# Design review: a nanobody against a DUF6514 family protein

The target is a DUF6514 family protein from Candidatus Pseudoruminococcus.

Target sequence: MKHYSITVTELYDDELKQLTIYGIEYSNGERKLVITDITEDYKRLKRLVDLCNELELEVSQLNDVVEDFLSE

Starting nanobody sequence: QVQLVESGGGSVQAGGSLRLSCAASGSTSSLNSMGWFRQAPGKEREGVAALAIGLGATYYADSVKGRFTVSLDNAKNTVYLQMNSLKPEDTALYYCAADEYIHPSWYRPGRWKYWGQGTQVTVSA

Structure prediction before any mutation:
């Protein structure tokens, strides 16, 4: 069962640029949480999310994974 | 709708301690982030400490690491900021903030949805 998915946020700044930024949603049917504003790079985040689902990442590890992702 | 009420501010001498409280009420079950910001006169509001409730993670500004501790009580309706070894530079209006989402740039105020009215902390030399 896949617990992780990508979220999409559309932002508009004062410089009139539309910005699409992606985040991660965790859901197990009872619990839902969303980390927004992770990256503009869909393909890179998709690879991470697919791995999280393949390895059945525990939600308690999600923060460390996202922090490592952002430090690259 | 969520309402945030801060308390515990006051005046203290350098080296002293204070504990701030922020009670949340309303639709609080949707919250996944709570935290503290501060604003000194003439400066921009800056992040101090934050909690990602669903992840059990805490974050601190470098200037307060080792001195301040953010915590959540078991009911998850009240967040605390324990401030130890206070310095005059910590003088500011302290705001509680909360949001439905977790933001990696937690220290930036623009993405946080709910705000308290602030409590003053004054640290004298």
């Amino acid at each position: 069962m896949k617990h992780y998915s990508i979220t999409v946020t559309e932002l508009y700044d004062d410089e009139l640029k539309q910005l699409t930024i992606y985040g991660i949603e965790y859901s197990n049917g009872e619990r839902k949480l969303v980390i927004t504003d992770i990256t503009e790079d869909y393909k890179r985040l998709k690879r991470l999310v697919d791995l999280c689902n393949e390895l059945e990442l525990e939600v308690s590890q999600l923060n460390d994974v996202v922090e490592d992702f952002l430090s690259e | 709708q969520v309402q945030l009420v801060e308390s515990g501010g006051g005046s203290v001498q350098a080296g002293g301690s204070l504990r701030l409280s922020c009670a949340a009420s309303g639709s609080t079950s949707s919250l996944n982030s709570m935290g503290w910001f501060r604003q000194a006169p003439g400066k921009e509001r800056e992040g101090v400490a934050a909690l990602a409730i669903g992840l059990g993670a805490t974050y601190y500004a470098d200037s307060v690491k080792g001195r301040f501790t953010v915590s959540l009580d078991n009911a998850k309706n009240t967040v605390y900021l324990q401030m130890n070894s206070l310095k005059p530079e910590d003088t500011a209006l302290y705001y509680c903030a909360a949001d439905e989402y977790i933001h990696p740039s937690w220290y930036r105020p623009g993405r946080w949805k709910y705000w308290g009215q602030g409590t003053q902390v004054t640290v004298s030399a």

The structures described here are computed models, and every change in binding was judged from a structure prediction model's confidence in the interface, not from a laboratory measurement.

## Leu55Phe/Tyr59Leu/Tyr101Leu

The first variant changed three binder residues, numbered sequentially along the chain. Leu55, in CDR2, lay against the target's Leu33 and Ile35 on a strand and Leu62 and Asn63 on a helix. Tyr59, also in CDR2, hydrogen-bonded to Asn63 and rested on it. Tyr101, in CDR3, covered the target's Val34 and Thr36.

By the model's reckoning, the Leu55Phe/Tyr59Leu/Tyr101Leu variant was a much weaker binder than the parent sequence, which was kept. The model no longer settled on a placement for the nanobody, so there were no new contacts to read. Leucine cannot make the side-chain hydrogen bond that Tyr59 had made, which may have contributed, but three simultaneous mutations leave the cause open.

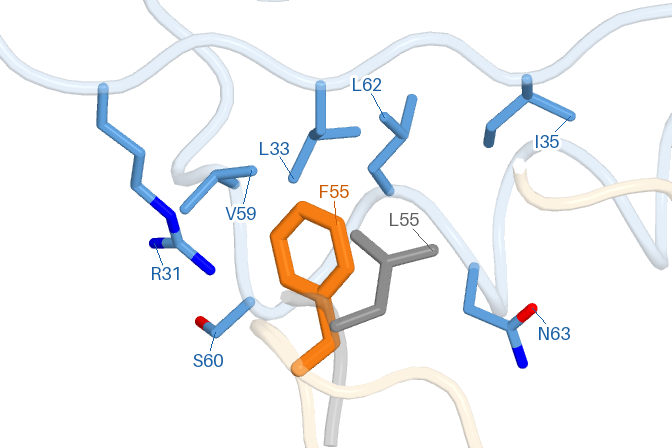
Close-up of Leu55Phe laid onto the earlier design's pose, with the old side chain in gray, the new one in orange and the target's Arg31, Leu33, Ile35, Val59, Ser60, Leu62 and Asn63 in blue. These views use one predicted model apiece and draw its polar contacts as dashes; the text follows the consensus of the predictions, so the two can differ.

## Pro104Arg

Pro104 sits in CDR3, where it rested on the target's Ile35, Asp37, Ile38 and Leu70, a mostly greasy patch with acidic residues at its edge. The mutation put a long, positively charged side chain there.

The Pro104Arg substitution was predicted to enhance affinity for the target by a large margin, and it was carried into the parent sequence. Arg104 still lay against Ile35 and Asp37, and it added a salt bridge with the target's Glu67 and backbone-to-backbone hydrogen bonding with Thr36. Its neighbor Ser105 now hydrogen-bonded to Asp37. Some contacts disappeared: Leu55 with Leu62, Tyr59 with Asn63, and one backbone hydrogen bond from Ile102 to Thr36. The likely reason for the net gain is charge, since arginine suits a site bordered by Glu67 and Asp37.

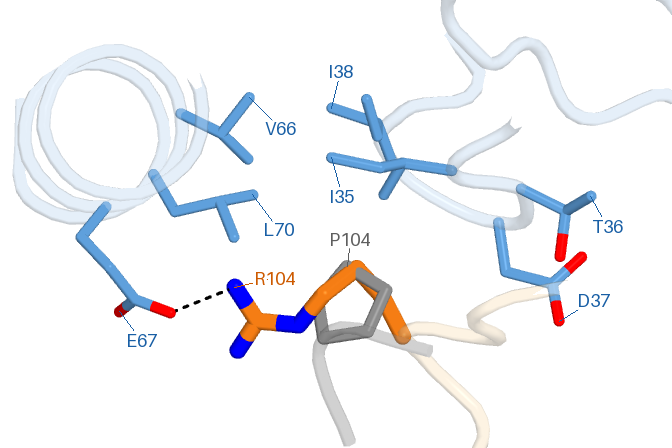
Close-up of Pro104Arg with the target's Ile35, Thr36, Asp37, Ile38, Val66, Glu67 and Leu70.

## Leu55Tyr

The next variant returned to CDR2. In the new parent sequence, Leu55 touched the target's Leu33 and Ile35. Tyrosine is larger, and it adds an aromatic ring and a hydroxyl group.

The interface with the target after Leu55Tyr was plausibly more stable, a plain improvement, and the mutation was kept. Tyr55 lay against Leu33, Ser60 and Asn63, and its side chain hydrogen-bonded to the backbone of Val59. Nearby, the binder's Tyr59 gained a hydrogen bond to Glu67. Tyrosine probably suits this spot because it can cover a greasy residue and also satisfy a polar one, where leucine can only do the first.

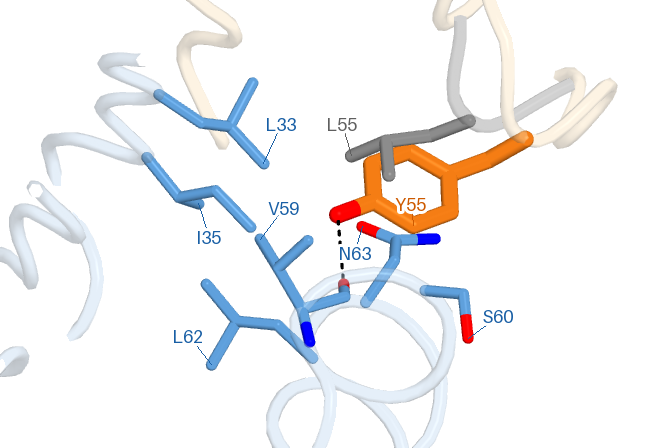
Close-up of Leu55Tyr with the target's Leu33, Ile35, Val59, Ser60, Leu62 and Asn63.

## Tyr59Arg

Tyr59, near the end of CDR2, now had one steady contact, the hydrogen bond to the target's Glu67. The mutation replaced its neutral ring with a positively charged chain facing that same acid.

For the Tyr59Arg variant, predicted affinity for the target relative to the parent sequence fell sharply, and tyrosine was retained. Arg59 did form a salt bridge with Glu67, so the contacts do not explain the result. A sensible local charge pairing was not enough to make a better predicted interface.

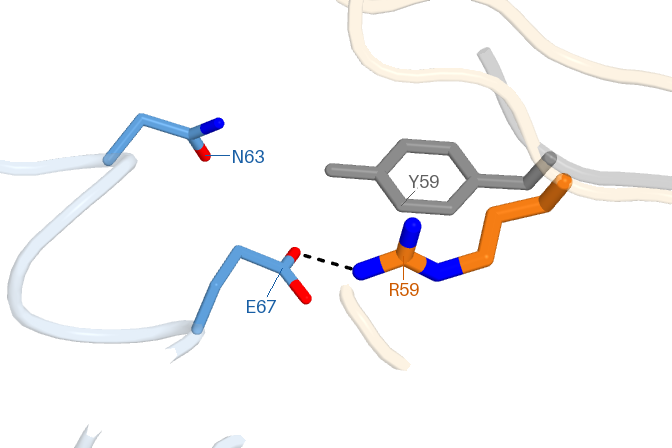
Close-up of Tyr59Arg with the target's Asn63 and Glu67.

## Arg104Asn

This variant revisited the CDR3 arginine. Arg104 rested on the target's Ile35, Asp37, Ile38 and Leu70, formed a salt bridge with Glu67, and shared backbone hydrogen bonding with Thr36. Asparagine is polar but shorter and uncharged.

By the model's reckoning, the Arg104Asn variant was a plainly weaker binder than the parent sequence, so Arg104 stayed. Asn104 kept the backbone pairing with Thr36, touched Asp37, and hydrogen-bonded to the backbone of Asp37. It lost the salt bridge and the contacts with Ile35, Ile38 and Leu70. The shorter side chain, with no charge to offer Glu67, probably accounts for the drop.

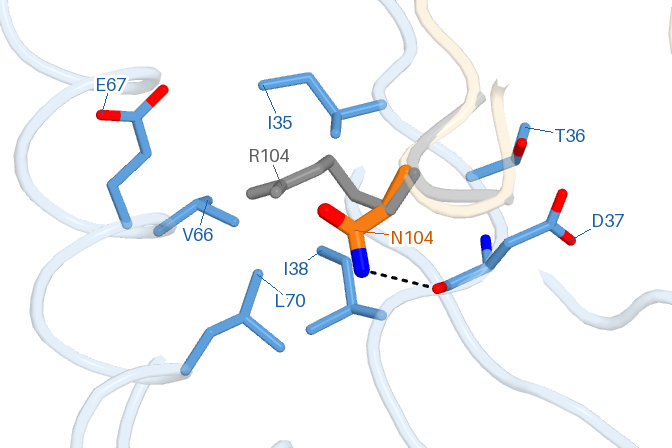
Close-up of Arg104Asn with the target's Ile35, Thr36, Asp37, Ile38, Val66, Glu67 and Leu70.

## Ser105Arg

Ser105 is the next residue along CDR3. It hydrogen-bonded to the target's Asp37 and rested against it. Arginine brought a much longer side chain and a positive charge.

The Ser105Arg substitution was predicted to be roughly neutral with respect to affinity for the target, and the parent sequence kept its serine. Arg105 reached the target's Ile21, stayed against Asp37, and formed a salt bridge with Glu40, but the hydrogen bond to Asp37 was gone. The new charge pairing may simply have offset that loss.

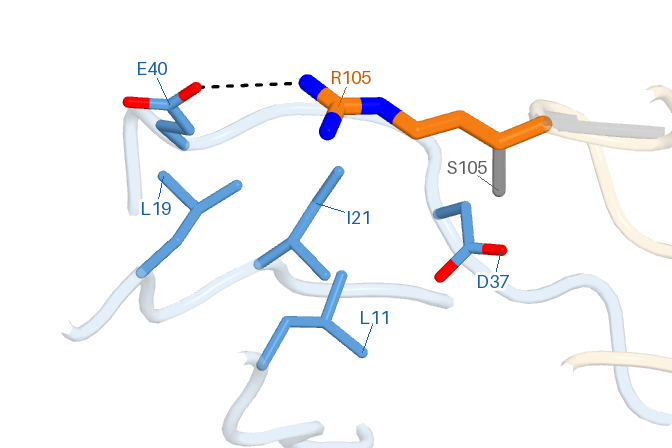
Close-up of Ser105Arg with the target's Leu11, Leu19, Ile21, Asp37 and Glu40.

## Ser29Phe/Tyr55Leu/Tyr101Asn

Three mutations came together here. Ser29, in CDR1, had no lasting contact with the target. Tyr55 touched Leu33, Ser60 and Asn63 and hydrogen-bonded to the backbone of Val59. Tyr101 covered Val34 and Thr36.

The interface with the target after Ser29Phe/Tyr55Leu/Tyr101Asn was plausibly less stable, by a plain margin, and none of the three was carried forward. Phe29 still made no steady contact. Leu55 kept Leu33 and Asn63 but lost Ser60 and the hydrogen bond to Val59, while Asn101 kept only Val34. Elsewhere, Ile102 gained contact with Leu33, but Tyr59 lost its hydrogen bond to Glu67 and Arg111 lost one to Thr36. The loss of two aromatic side chains is a reasonable explanation, though their shares cannot be separated.

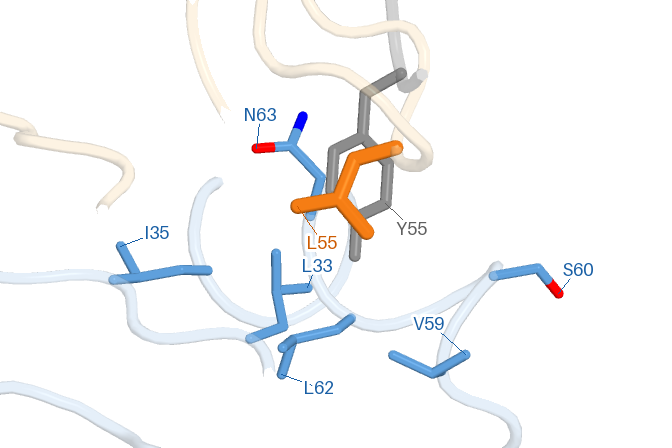
Close-up of Tyr55Leu with the target's Leu33, Ile35, Val59, Ser60, Leu62 and Asn63.

## Tyr55Arg

This variant tested position 55 alone. The parent's Tyr55 bridged the target's strand and helix through Leu33, Ser60, Asn63 and the Val59 backbone. Arginine is long enough to reach the same area, but it is charged and not aromatic.

For the Tyr55Arg variant, predicted affinity for the target relative to the parent sequence fell plainly, and Tyr55 remained. Arg55 rested only on Asn63, and the binder's Arg104 lost its contact with Ile35. A charged chain is probably a poor substitute for an aromatic ring beside Leu33.

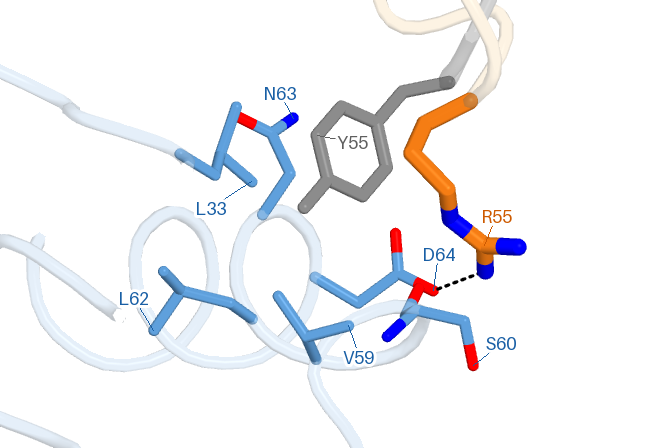
Close-up of Tyr55Arg with the target's Leu33, Val59, Ser60, Leu62, Asn63 and Asp64.

## Ile102Phe/Arg108Lys/Arg111Lys

All three mutations fell in CDR3. Ile102 paired with the target strand through backbone hydrogen bonds to Val34 and Thr36, with its side chain against Ile35. Arg108 made only faint contact with Leu11 and Asp13. Arg111 lay against Leu11, hydrogen-bonded to Thr36, and formed a salt bridge with Asp37.

By the model's reckoning, the Ile102Phe/Arg108Lys/Arg111Lys variant was a much weaker binder than the parent sequence, which stood unchanged. The predicted placement became unreliable, leaving no contacts to compare. Both lysines preserve positive charge, so charge alone does not explain the loss. The larger Phe102 may have fitted poorly, but the combination does not isolate it.

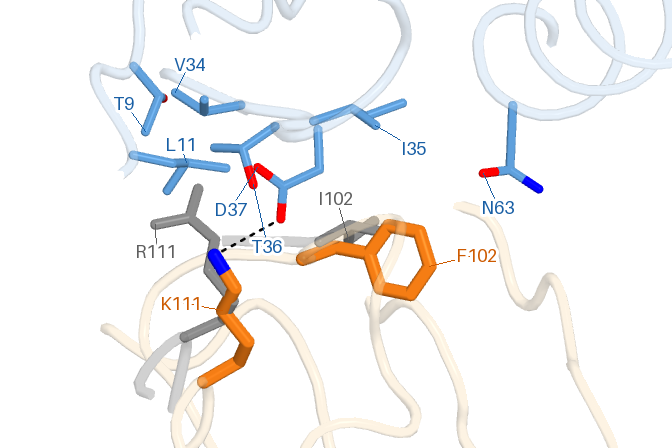
Close-up of Ile102Phe and Arg111Lys with the target's Thr9, Leu11, Val34, Ile35, Thr36, Asp37 and Asn63.

## Tyr55Gly

Here Tyr55 was cut back to glycine, which has no side chain beyond a hydrogen. At stake were the contacts with the target's Leu33, Ser60 and Asn63 and the hydrogen bond to the Val59 backbone.

The Tyr55Gly substitution was predicted to reduce affinity for the target plainly, and it was not adopted. Gly55 retained only a marginal contact with the target's Asp64. The simplest inference is that the tyrosine side chain contributes to the predicted interface and is not just filling space in the loop.

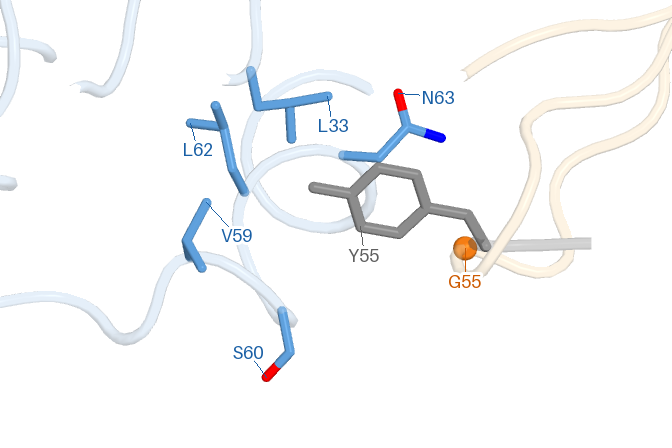
Close-up of Tyr55Gly with the target's Leu33, Val59, Ser60, Leu62 and Asn63.

## Tyr55Asp

The same tyrosine, with the same four contact points, was next replaced by aspartate, which is small and negatively charged.

The interface with the target after Tyr55Asp was plausibly much less stable, and the parent sequence kept Tyr55. Asp55 touched Asn63 and hydrogen-bonded to it, but lost Leu33, Ser60 and the Val59 backbone. It also sat close to the target's Asp64. Repulsion between these like charges, added to the loss of the ring, probably made matters worse.

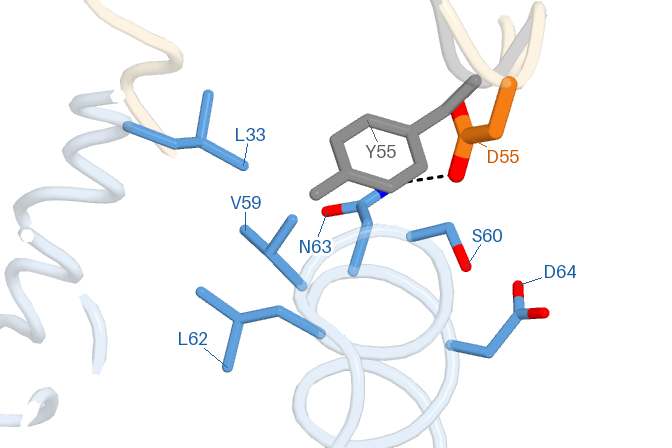
Close-up of Tyr55Asp with the target's Leu33, Val59, Ser60, Leu62, Asn63 and Asp64.

## Asn32Leu

Asn32, in CDR1, rested against the target's Leu33. Leucine is similar in size but swaps a polar side chain for a greasy one.

For the Asn32Leu variant, predicted affinity for the target relative to the parent sequence fell sharply, so Asn32 was retained. The model could not place the nanobody with any certainty. The lost contact does not explain this, since leucine would ordinarily be compatible with a leucine neighbor.

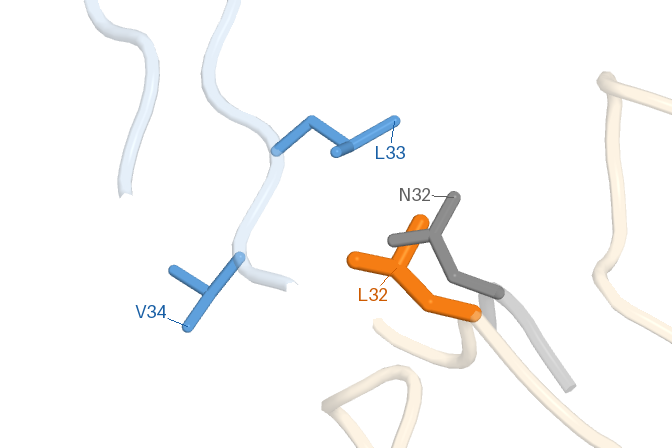
Close-up of Asn32Leu with the target's Leu33 and Val34.

## Tyr59Trp

Tyr59 still hydrogen-bonded to the target's Glu67. Tryptophan kept an aromatic side chain capable of hydrogen bonding, but a bulkier one.

By the model's reckoning, the Tyr59Trp variant was a plainly weaker binder than the parent sequence, and the mutation was dropped. Trp59 kept the hydrogen bond to Glu67, so the contacts do not account for the decline. Extra bulk is a possible cause, but only a tentative one.

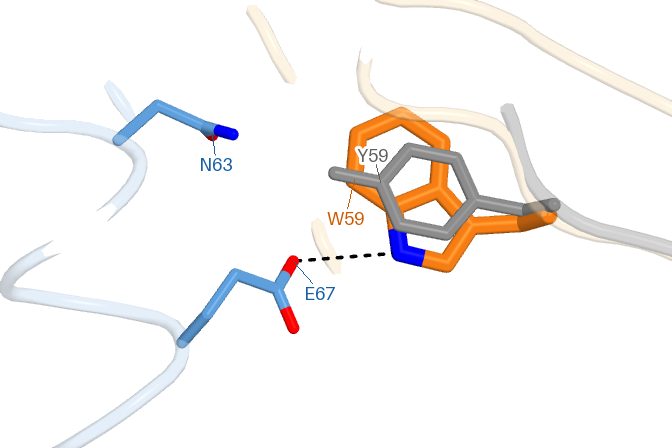
Close-up of Tyr59Trp with the target's Asn63 and Glu67.

## Ser105Asn

This variant went back to Ser105, with its hydrogen bond to the target's Asp37 and its close contact there. Asparagine is also polar and uncharged, but larger.

The Ser105Asn substitution was predicted to reduce affinity for the target plainly, and serine stayed in place. Asn105 remained against Asp37 without the hydrogen bond. That loss is the likely reason: unlike arginine at this position, asparagine gained no salt bridge to offset it.

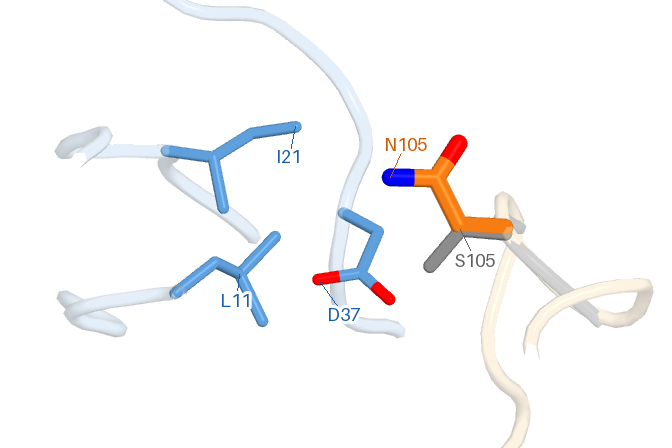
Close-up of Ser105Asn with the target's Leu11, Ile21 and Asp37.

## Ser29Phe/Met34Val/Tyr59Glu

Two of these mutations were in CDR1, where neither Ser29 nor Met34 had a steady contact with the target. The third replaced Tyr59, and its hydrogen bond to Glu67, with a negatively charged residue.

The interface with the target after Ser29Phe/Met34Val/Tyr59Glu was plausibly more stable, by a plain margin, and all three mutations entered the parent sequence. None of the new side chains made a lasting contact. Arg104 gained contact with the target's Thr36, while Asn32 lost its contact with Leu33. These small shifts do not explain the improvement, and the variant does not show which mutation mattered.

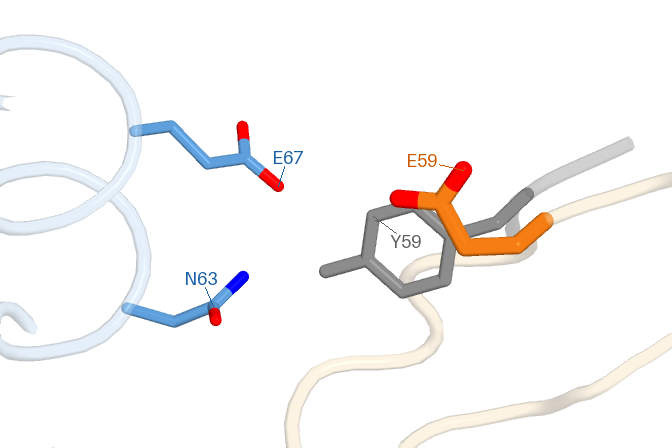
Close-up of Tyr59Glu with the target's Asn63 and Glu67.

## Phe29Ser/Tyr55Leu/Tyr101Ala

This variant restored serine at position 29, where Phe29 had no steady contact. It also replaced Tyr55, with its contacts to Leu33, Ser60, Asn63 and the Val59 backbone, and Tyr101, which covered Val34 and Thr36.

For the Phe29Ser/Tyr55Leu/Tyr101Ala variant, predicted affinity for the target relative to the parent sequence fell sharply, and all three parent residues were kept. Ser29 made no steady contact, Leu55 held only Asn63, and Ala101 held only Val34. Asn32 and Ile102 both gained contact with Leu33, but Arg111 lost its hydrogen bond to Thr36, and the binder's Glu59 now sat near the target's Glu67, like charge to like. The smaller side chains at 55 and 101 probably left less of the target covered, though the separate effects are unknown.

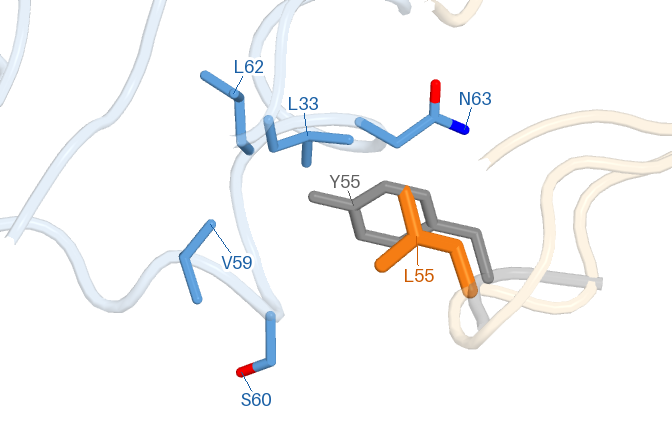
Close-up of Tyr55Leu with the target's Leu33, Val59, Ser60, Leu62 and Asn63.

## Ala57Gly/His103Met/Arg111Lys

Ala57, in CDR2, grazed the target's Asn63 and Glu67. In CDR3, His103 hydrogen-bonded to Thr36 and rested against it, while Arg111 lay on Leu11, hydrogen-bonded to Thr36, and formed a salt bridge with Asp37.

By the model's reckoning, the Ala57Gly/His103Met/Arg111Lys variant was a much weaker binder than the parent sequence, which was left as it was. Once more the model gave no dependable placement. Methionine is a poor replacement for histidine's hydrogen bond, which may have hurt, but the three mutations cannot be told apart.

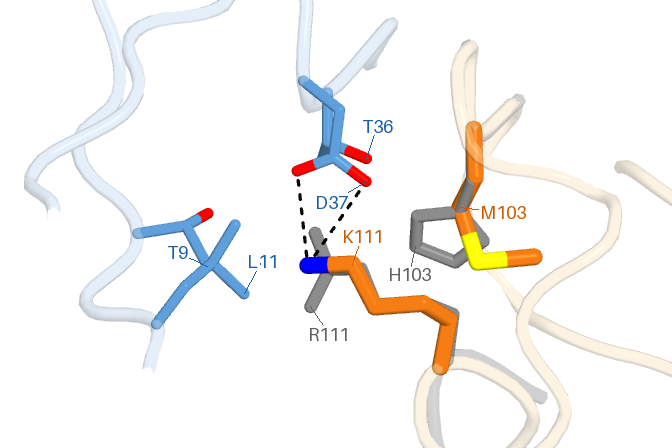
Close-up of Arg111Lys and His103Met with the target's Thr9, Leu11, Thr36 and Asp37.

## The resulting design

The best design overall was the Ser29Phe/Met34Val/Tyr59Glu variant, which also carried Pro104Arg and Leu55Tyr. It was predicted to bind far better than the starting nanobody, with a confidently modelled interface. Whether it binds in reality is unknown.

Final nanobody sequence: QVQLVESGGGSVQAGGSLRLSCAASGSTFSLNSVGWFRQAPGKEREGVAALAIGYGATEYADSVKGRFTVSLDNAKNTVYLQMNSLKPEDTALYYCAADEYIHRSWYRPGRWKYWGQGTQVTVSA

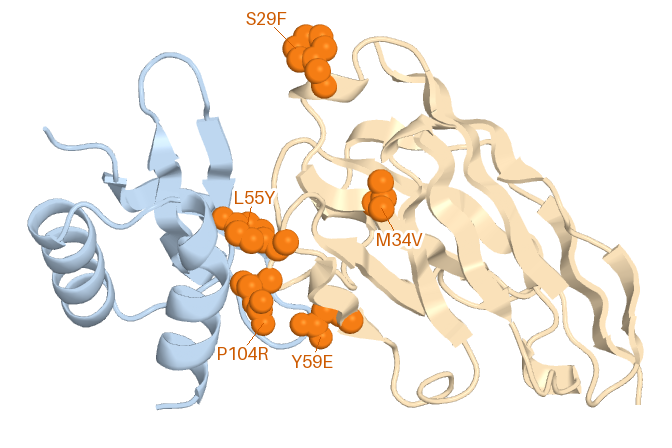
The whole final complex, with the target in pale blue, the binder in pale orange and the side chains that differ from the start as orange spheres.

## What this target wants from a binder

The predictions favor a CDR3 that runs along the target's strand and the loop after it, from Val34 to Ile38. Ile102 pairs with that strand through its backbone and covers Ile35, while His103 and Arg111 both hydrogen-bond to Thr36. Changes at these three positions were tried only in combinations, all of which fared much worse, so keeping them is prudent rather than proven.

Position 104 favors a long, positively charged side chain: arginine outdid both proline and asparagine. Its salt bridge with Glu67 is not among the steady contacts of the final model, so its reach across Ile35, Ile38 and Leu70 may matter as much as its charge. Position 105 favors a small residue that can hydrogen-bond to Asp37, or an arginine that finds Glu40 instead.

Position 55 has the clearest preference. Tyrosine, against Leu33 and the helix, outdid leucine, arginine, glycine and aspartate in single changes, and a negative charge near Asp64 looks especially unfavorable. An aromatic residue at 101 also seems worth keeping, though it was never tested alone.

Position 59 calls for caution. Arginine and tryptophan both scored worse than tyrosine despite good contacts with Glu67, while glutamate arrived in a favorable combination without touching the target. Asn32 is best left alone, since leucine there was predicted to be very harmful for reasons the contacts do not reveal.